The target is an SMI1/KNR4 family protein from Pseudomonadota.

Target sequence: MTCYLFDQKSLPEGFQFPQSFLDVVGRDVLPDLQPWRFLCQSPKDADGWMLAVQRLYPTRKLVPFALWVGSDDVACFDGGGASDDPVVHYVHAYASAGWEDRGNVPNFGEWLKAATEQSASFKAQVDDQ

Starting nanobody, numbered sequentially like the target: QVQLVESGGGLVQAGGSLRLSCGASGTISYIHETGWYRQASGKQRELVASIFFTGKPNYADSVKGRFTISRDNAKNTVYLQMNSLKPEDTAVYYCKARMMTREVGYDYWGQGTQVTVSS

Modelled complex:
């Protein structure tokens, strides 16, 4: 219900969450995007992943916001620009340098569209088990 | 139970090309990542190329510009097109797939296919 968005001092300087993200995570009921889970639902998970990406990729200014459950794959806002609608990176944490980048989408809206399609495909294939 | 089967290996002259295939069969869940690894005699197995659920490929520096990974989801098959082959590409090539359930991923490996590049 209440979404944890990090203390400002933990965020890259000048970073602001895009309004499209705030609109989604501010709802009473979050969308079911299994296997993606928004990190803001758990302050412990959110802080843990922030520390992990900061330690592993300190020059990238990543702000993680969603985890593919059962993996080390996180979706992260690009915190290095002045954009109010930043690029979203797919990051495979703990990968060797140069192998962590799993692609990107232009903004949260496009990420949400992709995550919705991925969720539908995942549920259909996993339920065949 | 998932089986991965590699094919397309063989003997080729330096400068030649081969196309490896990795077909998945059995009780297949969501394929999160498929990759090609290789192991030369006396060396550790190394990642050569992978393709992620996003469709993004990644390559080892030693093969960039020469090898191309691609995916055919309808056939549950991943390909490695290997061009401009060098003797140092000689190895057993293994396919690995990571498949996801609701809460965990499982890694599956193929049996390997030999690629030999003669000078």
């Amino acid at each position: 219900m209440t979404c944890y968005l990090f203390d400002q001092k933990s965020l890259p300087e000048g970073f602001q969450f895009p309004q499209s993200f705030l609109d989604v995570v501010g709802r009473d009921v979050l969308p079911d995007l299994q296997p993606w889970r928004f990190l803001c639902q758990s302050p412990k998970d959110a802080d843990g992943w922030m520390l992990a990406v900061q330690r592993l990729y300190p020059t990238r200014k990543l702000v993680p916001f969603a985890l593919w459950v059962g993996s080390d794959d996180v979706a992260c806002f690009d915190g290095g620009g002045a954009s109010d609608d930043p690029v979203v990176h797919y990051v495979h944490a703990y990968a060797s340098a140069g192998w962590e980048d799993r692609g990107n989408v232009p903004n949260f809206g496009e990420w949400l569209k992709a995550a919705t399609e991925q969720s539908a495909s995942f549920k259909a294939q996993v339920d065949d088990q | 139970q998932v089986q991965l089967v590699e094919s397309g290996g063989g003997l080729v002259q330096a400068g030649g090309s081969l196309r490896l295939s990795c077909g998945a069969s059995g009780t297949i869940s969501y394929i999160h990542e498929t990759g090609w690894y290789r192991q030369a005699s006396g060396k550790q197995r190394e990642l050569v190329a992978s393709i992620f659920f996003t469709g993004k490929p990644n390559y080892a520096d030693s093969v960039k510009g020469r090898f191309t990974i691609s995916r055919d989801n309808a056939k549950n098959t991943v390909y490695l097109q290997m061009n401009s082959l060098k003797p140092e590409d000689t190895a057993v090539y293994y396919c690995k797939a990571r498949m996801m359930t609701r809460e965990v991923g499982y890694d599956y490996w193929g049996q390997g296919t030999q690629v030999t590049v003669s000078s």

All structures and outcomes here come from computed predictions, not from measurements of binding.

Trial 1 applies F52R+R98S to the starting nanobody, which is the first template, or best design so far. The binder's F52, in CDR2, lies against target R102, and its R98, in CDR3, grazes target G70. The variant is predicted to be a far weaker binder, and no reliable bound arrangement emerges. An arginine placed beside the target's arginine may be repelled, though the loss of R98 could also matter.

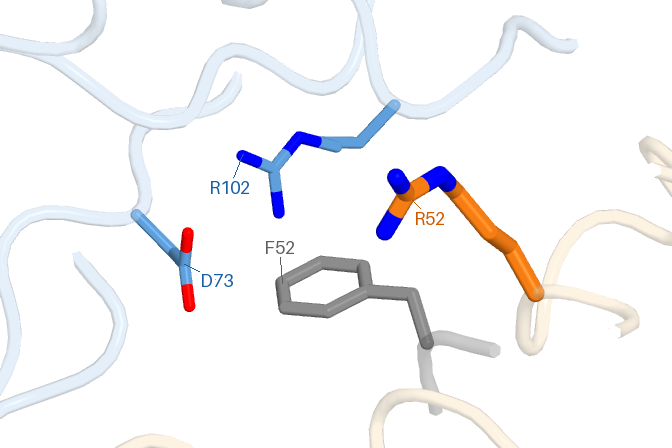
F52R near target D73 and R102, with the old side chain gray, the new one orange and target residues blue. Each close-up shows one of several predicted models, with close polar atoms joined by dashes; the discussion ignores those that don't recur across predictions.

Trial 2 is Y30E+F52D. In CDR1, Y30 rests on target W68, S121 and F122, while F52 meets target R102. With these substitutions, the target is expected to find the nanobody a much looser partner. The model cannot place it with confidence. Aspartate might seem to complement R102, but the pair removes two aromatic rings, and glutamate is probably ill suited to the largely nonpolar patch under position 30.

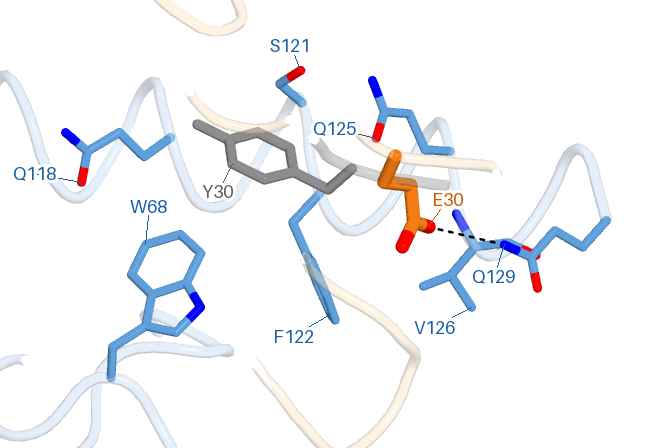
Y30E among target W68, S121, F122 and their neighbors.

Trial 3 makes K56H in CDR2, where the lysine forms a salt bridge with target D101 and lies along target R102 and G103. Relative to the template, predicted binding is essentially unchanged. Histidine gives up the salt bridge but packs against all three residues, suggesting that a positive charge is dispensable here.

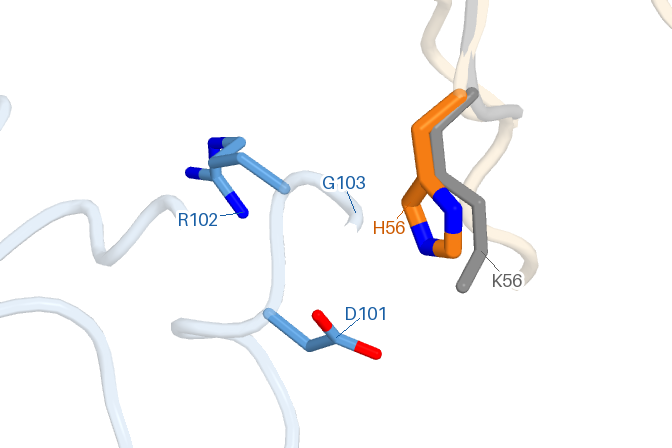
K56H beside target D101, R102 and G103.

Trial 4 tests K56H+P57A, again changing the lysine that pairs with target D101, along with a CDR2 proline that has no lasting target contact. This variant is predicted to be a stronger binder and becomes the template. H56 lies on target R102 and G103, A57 makes no regular contact, and binder F53 loses touch with target Y90. These contacts do not explain the gain. Since K56H alone is neutral, removing the proline probably helps, perhaps by relaxing the backbone around the histidine.

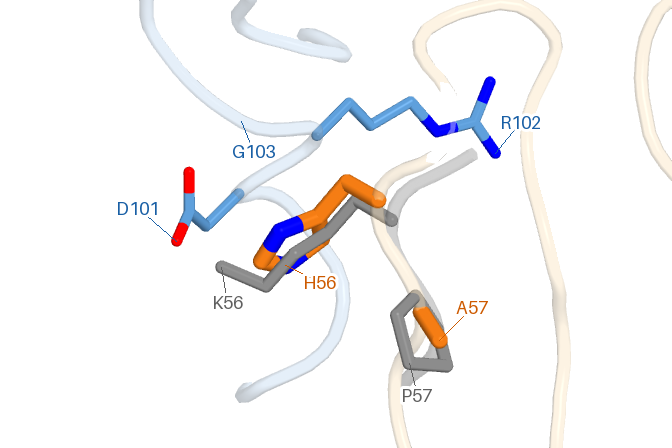
K56H+P57A near target D101, R102 and G103.

Trial 5 introduces Y30S+Y59R. Y30 covers target W68, S121 and F122, whereas Y59 in CDR2 only brushes target W99. The target is predicted to hold this variant far more loosely, and no dependable complex is found. Serine cannot cover the surface that a ring does, which is a plausible cause, although the new arginine may share responsibility.

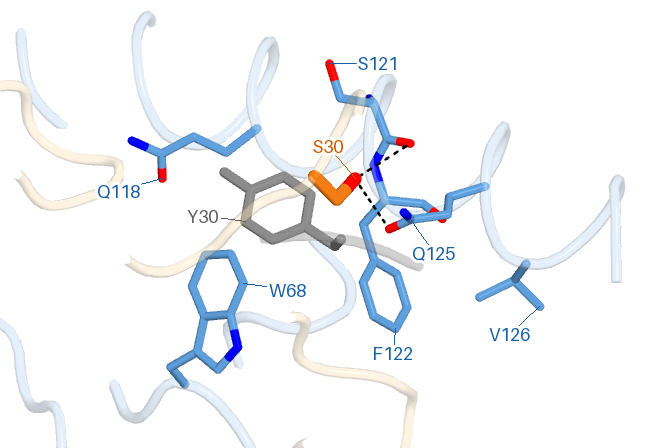
Y30S facing target W68, S121 and F122.

Trial 6 combines Y59L+E103R. Both old residues are marginal to the interface, Y59 skimming target W99 and E103, in CDR3, skimming target G70. Predicted binding deteriorates sharply, leaving the binder's placement uncertain. Such light contacts do not account for the result. Y59 may support the nanobody's own structure, or the charge reversal may disturb CDR3.

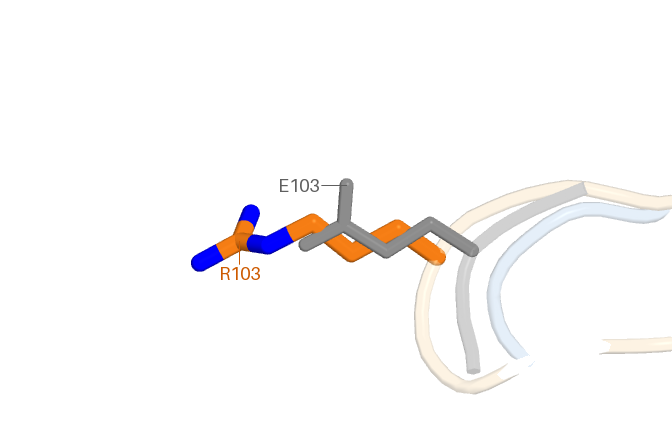
E103R, with no target residue close enough to be drawn.

Trial 7 is T54N. This CDR2 threonine packs against target Y90 and hydrogen-bonds to the backbone of target R102. The variant is modelled as a stronger binder, and it becomes the template. Asparagine keeps the hydrogen bond and relinquishes Y90, which binder F53 now touches again. An unbranched polar residue may leave the neighboring ring more room to settle.

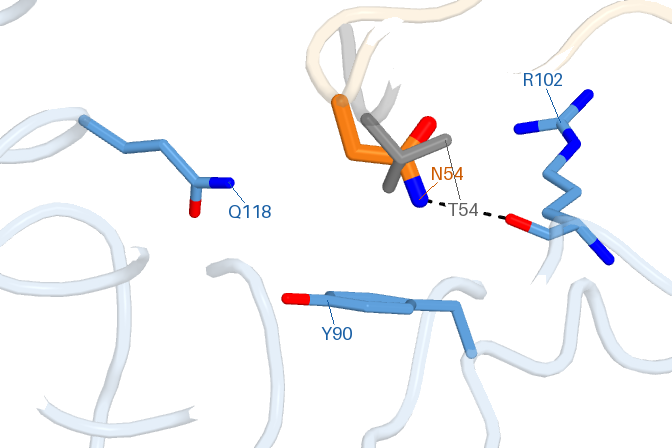
T54N near target Y90, R102 and Q118.

Trial 8 makes M100V+E103T in CDR3, where M100 rests on target G70 and E103 just reaches it. With this pair built in, the target is expected to find a looser partner. V100 packs against target F122 instead, as does the binder's R102, while T103 still grazes G70. A short, branched valine may be unable to fill the space over G70 as methionine does, though neither substitution is tested alone.

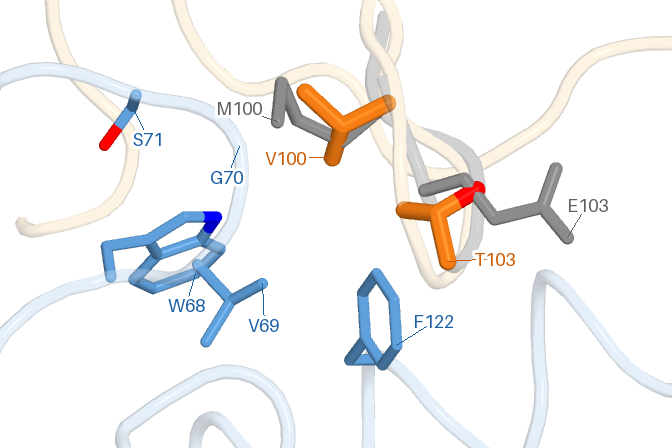
M100V+E103T with target W68, V69, G70, S71 and F122.

Trial 9 tests Y30F+H56K. Y30 sits on target W68, S121 and F122, and H56 on target R102 and G103. Relative to the template, computed binding falls steeply. F30 nevertheless keeps those contacts and adds target Q125. K56 keeps the histidine's packing without recovering its original salt bridge to D101, and the binder's R102 loses a hydrogen bond to target Q34. An unpaired lysine beside the target's arginine may be unfavorable, but the contacts hardly explain so large a drop.

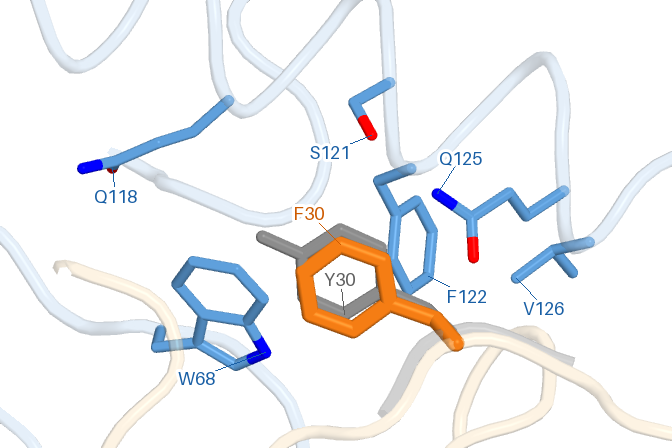
Y30F among target W68, S121, F122 and Q125.

Trial 10 introduces S29G+N54T. In CDR1, S29 touches target Q129, while N54 hydrogen-bonds to the backbone of target R102. The variant is predicted to be a weaker binder than the template. G29 only skims target Q125 and Q129, T54 keeps the hydrogen bond and returns to target Y90, and H56 picks up target D101. Because it undoes the gain of trial 7, the threonine is the likelier cause.

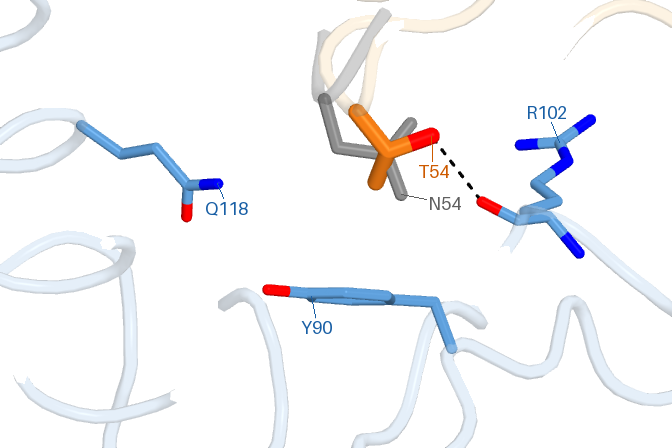
N54T near target Y90, R102 and Q118.

Trial 11 is S29G+F52A, changing the serine next to target Q129 and the phenylalanine that lies on target R102. The target is expected to find this variant a tighter partner, and it becomes the template. G29 makes only glancing contact, and A52 still reaches target R102. Binder F53 gains target D73, while the binder's R102 loses its hydrogen bond to target Q34. A small, neutral residue at 52 may let CDR2 sit closer, though the glycine could contribute too.

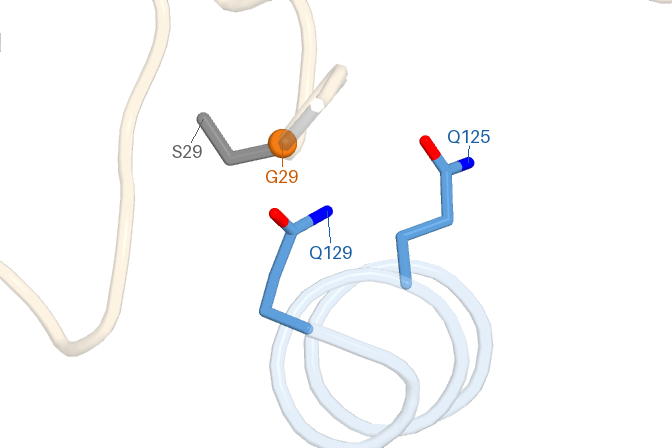
S29G beside target Q125 and Q129.

Trial 12 combines Y30V+S50A. Y30 spans target W68, S121 and F122, and S50 in CDR2 is barely within reach of target W99. Predicted binding deteriorates greatly. V30 touches only target Q125. A50 now packs on W99, and binder H32 and M100 gain target S71 and F122 respectively, but binder E33 comes close to the like charge of target D73. Losing the ring probably lets the interface shift into a poorer fit.

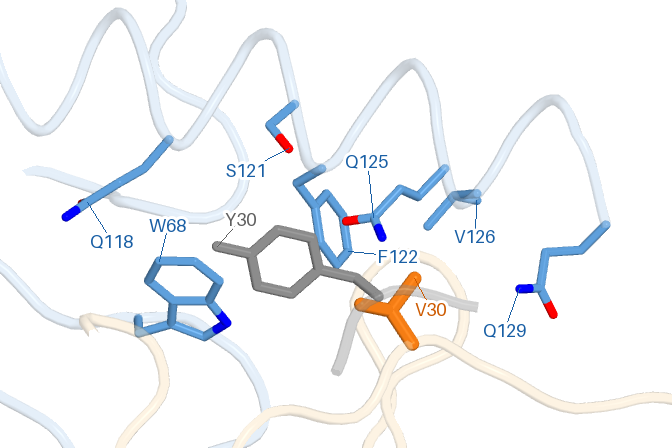
Y30V with target W68, S121, F122, Q125 and nearby residues.

Trial 13 makes G29L+N54W. G29 brushes target Q125 and Q129, and N54 bonds to the backbone of target R102. This variant is modelled as a much weaker binder. L29 forms a backbone hydrogen bond with target Q125, which Y30 also reaches, and W54 keeps its hydrogen bond while packing on target Y90 and R102. However, A52 leaves target R102, and F53 loses target W36 and D73. The bulky tryptophan seems to displace its neighbors, although the leucine cannot be cleared.

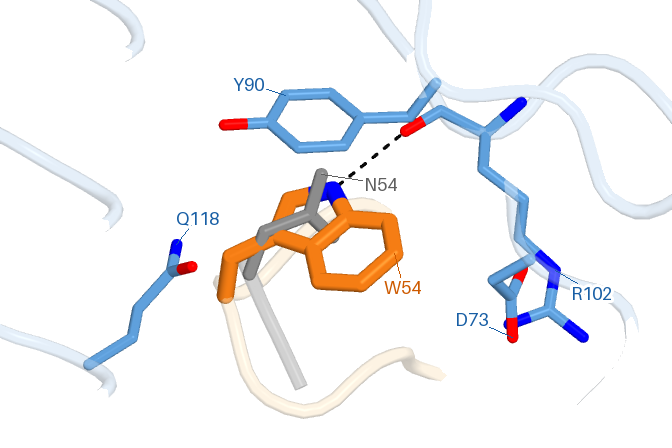
N54W near target D73, Y90, R102 and Q118.

Trial 14 tests Y30G, removing the side chain that lies on target W68, S121 and F122. The target is predicted to find the resulting nanobody a far looser partner. G30 retains only a faint contact with target Q125. This single substitution shows the importance of position 30, most likely through its packing, though glycine may also loosen the loop.

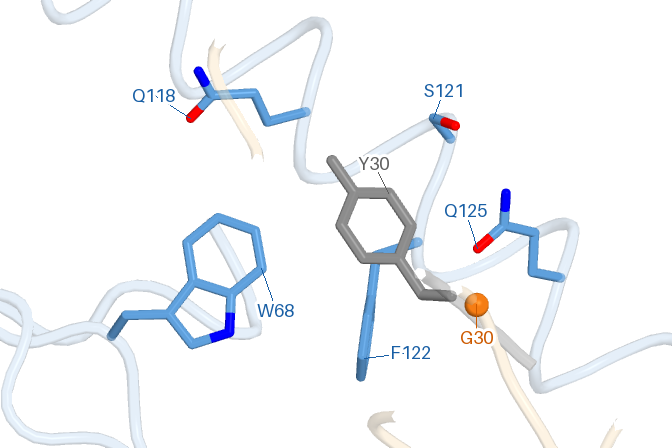
Y30G opposite target W68, S121, F122 and Q125.

Trial 15 introduces G29S+Y30F, at the glycine that skims target Q125 and Q129 and the tyrosine over target W68, S121 and F122. Predicted binding persists at about the same level, and the template is kept. F30 preserves the tyrosine's contacts, S29 grazes target Q125 and V126, and the binder's R102 regains target Q34. The ring thus appears to matter more than its hydroxyl. By inference, H56K is the stronger suspect in trial 9 and F52A the likelier benefit in trial 11, although the backgrounds differ.

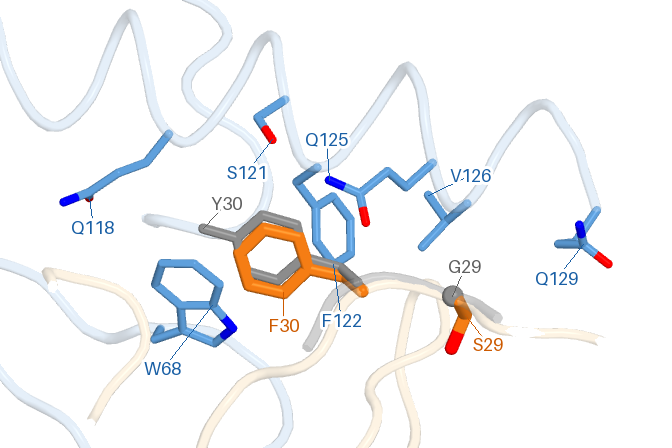
G29S+Y30F with target W68, S121, F122, Q125, V126 and Q129.

Trial 16 is F53L+R102N. F53 in CDR2 nestles among target W36, W68, D73, Y90 and Q118. The binder's R102, in CDR3, lies on target V126 and forms a salt bridge with target D127. The variant is predicted to be a far weaker binder, with no trustworthy docked structure. Leucine probably fills the aromatic pocket less well, and asparagine cannot form the ion pair, so either loss could be responsible.

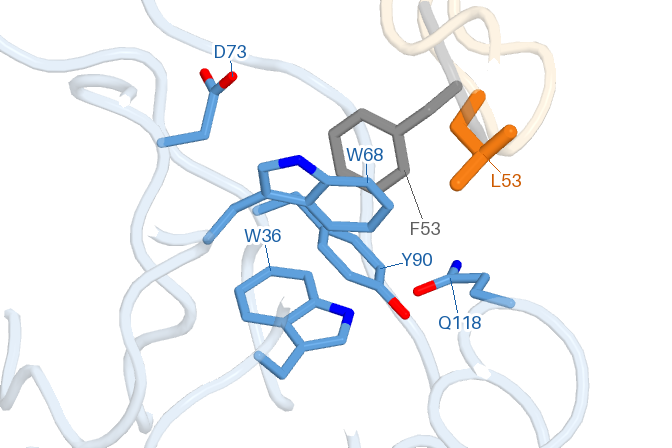
F53L among target W36, W68, D73, Y90 and Q118.

Trial 17 combines I28V+E103T. The backbone of I28 in CDR1 hydrogen-bonds to target Q129, and E103 lightly touches target G70. The target is expected to find an essentially unchanged partner, so the template stands. V28 has no persistent contact, and T103 still skims G70. Both positions seem to tolerate these modest changes, which points toward M100V as the cost in trial 8.

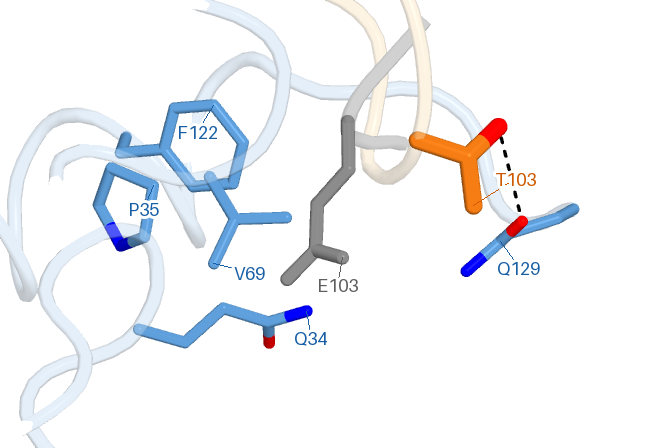
E103T with target Q34, P35, V69, F122 and Q129.

The best design overall is the template from trial 11, carrying S29G+F52A+T54N+K56H+P57A. It is predicted to bind far better than the starting nanobody, and its interface is modelled with confidence.

Final sequence: QVQLVESGGGLVQAGGSLRLSCGASGTIGYIHETGWYRQASGKQRELVASIAFNGHANYADSVKGRFTISRDNAKNTVYLQMNSLKPEDTAVYYCKARMMTREVGYDYWGQGTQVTVSS

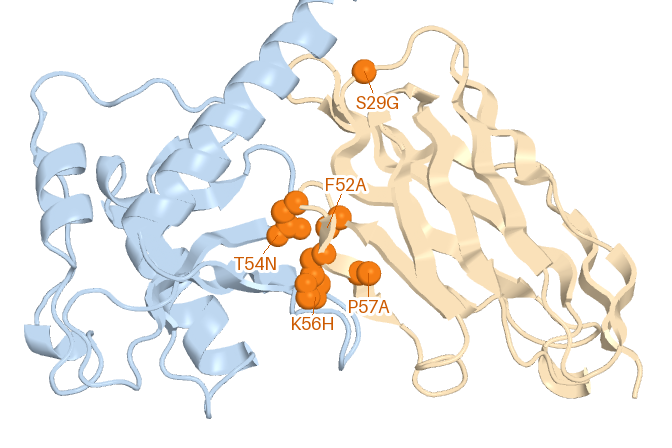
The final complex, with the target pale blue, the binder pale orange and the side chains that differ from the start as orange spheres.

The predictions favor a binder with two aromatic anchors. Position 30 needs a ring, tyrosine or apparently phenylalanine, over target W68, S121 and F122. F53 fills the pocket lined by target W36, W68, Y90 and Q118, though its contribution is never isolated. Along target D101 to G103, the favored combination is a small neutral residue at 52, a hydrogen-bonding asparagine at 54, and histidine at 56 followed by alanine rather than proline.

Around this core, the model retains salt bridges from binder E33 to target R102 and from binder R102 to target D127. Binder H32 hydrogen-bonds to target W68 and D73, binder L47 and N58 lie on target W99, and binder R98 and M100 engage target G70. The predictions argue against small or acidic residues at 30 and, less certainly because the substitutions come in pairs, against charge at 52, bulk at 54, valine at 100, arginine at 103 and replacement of Y59. Above all, they disfavor new contacts that come at the expense of the two seated rings.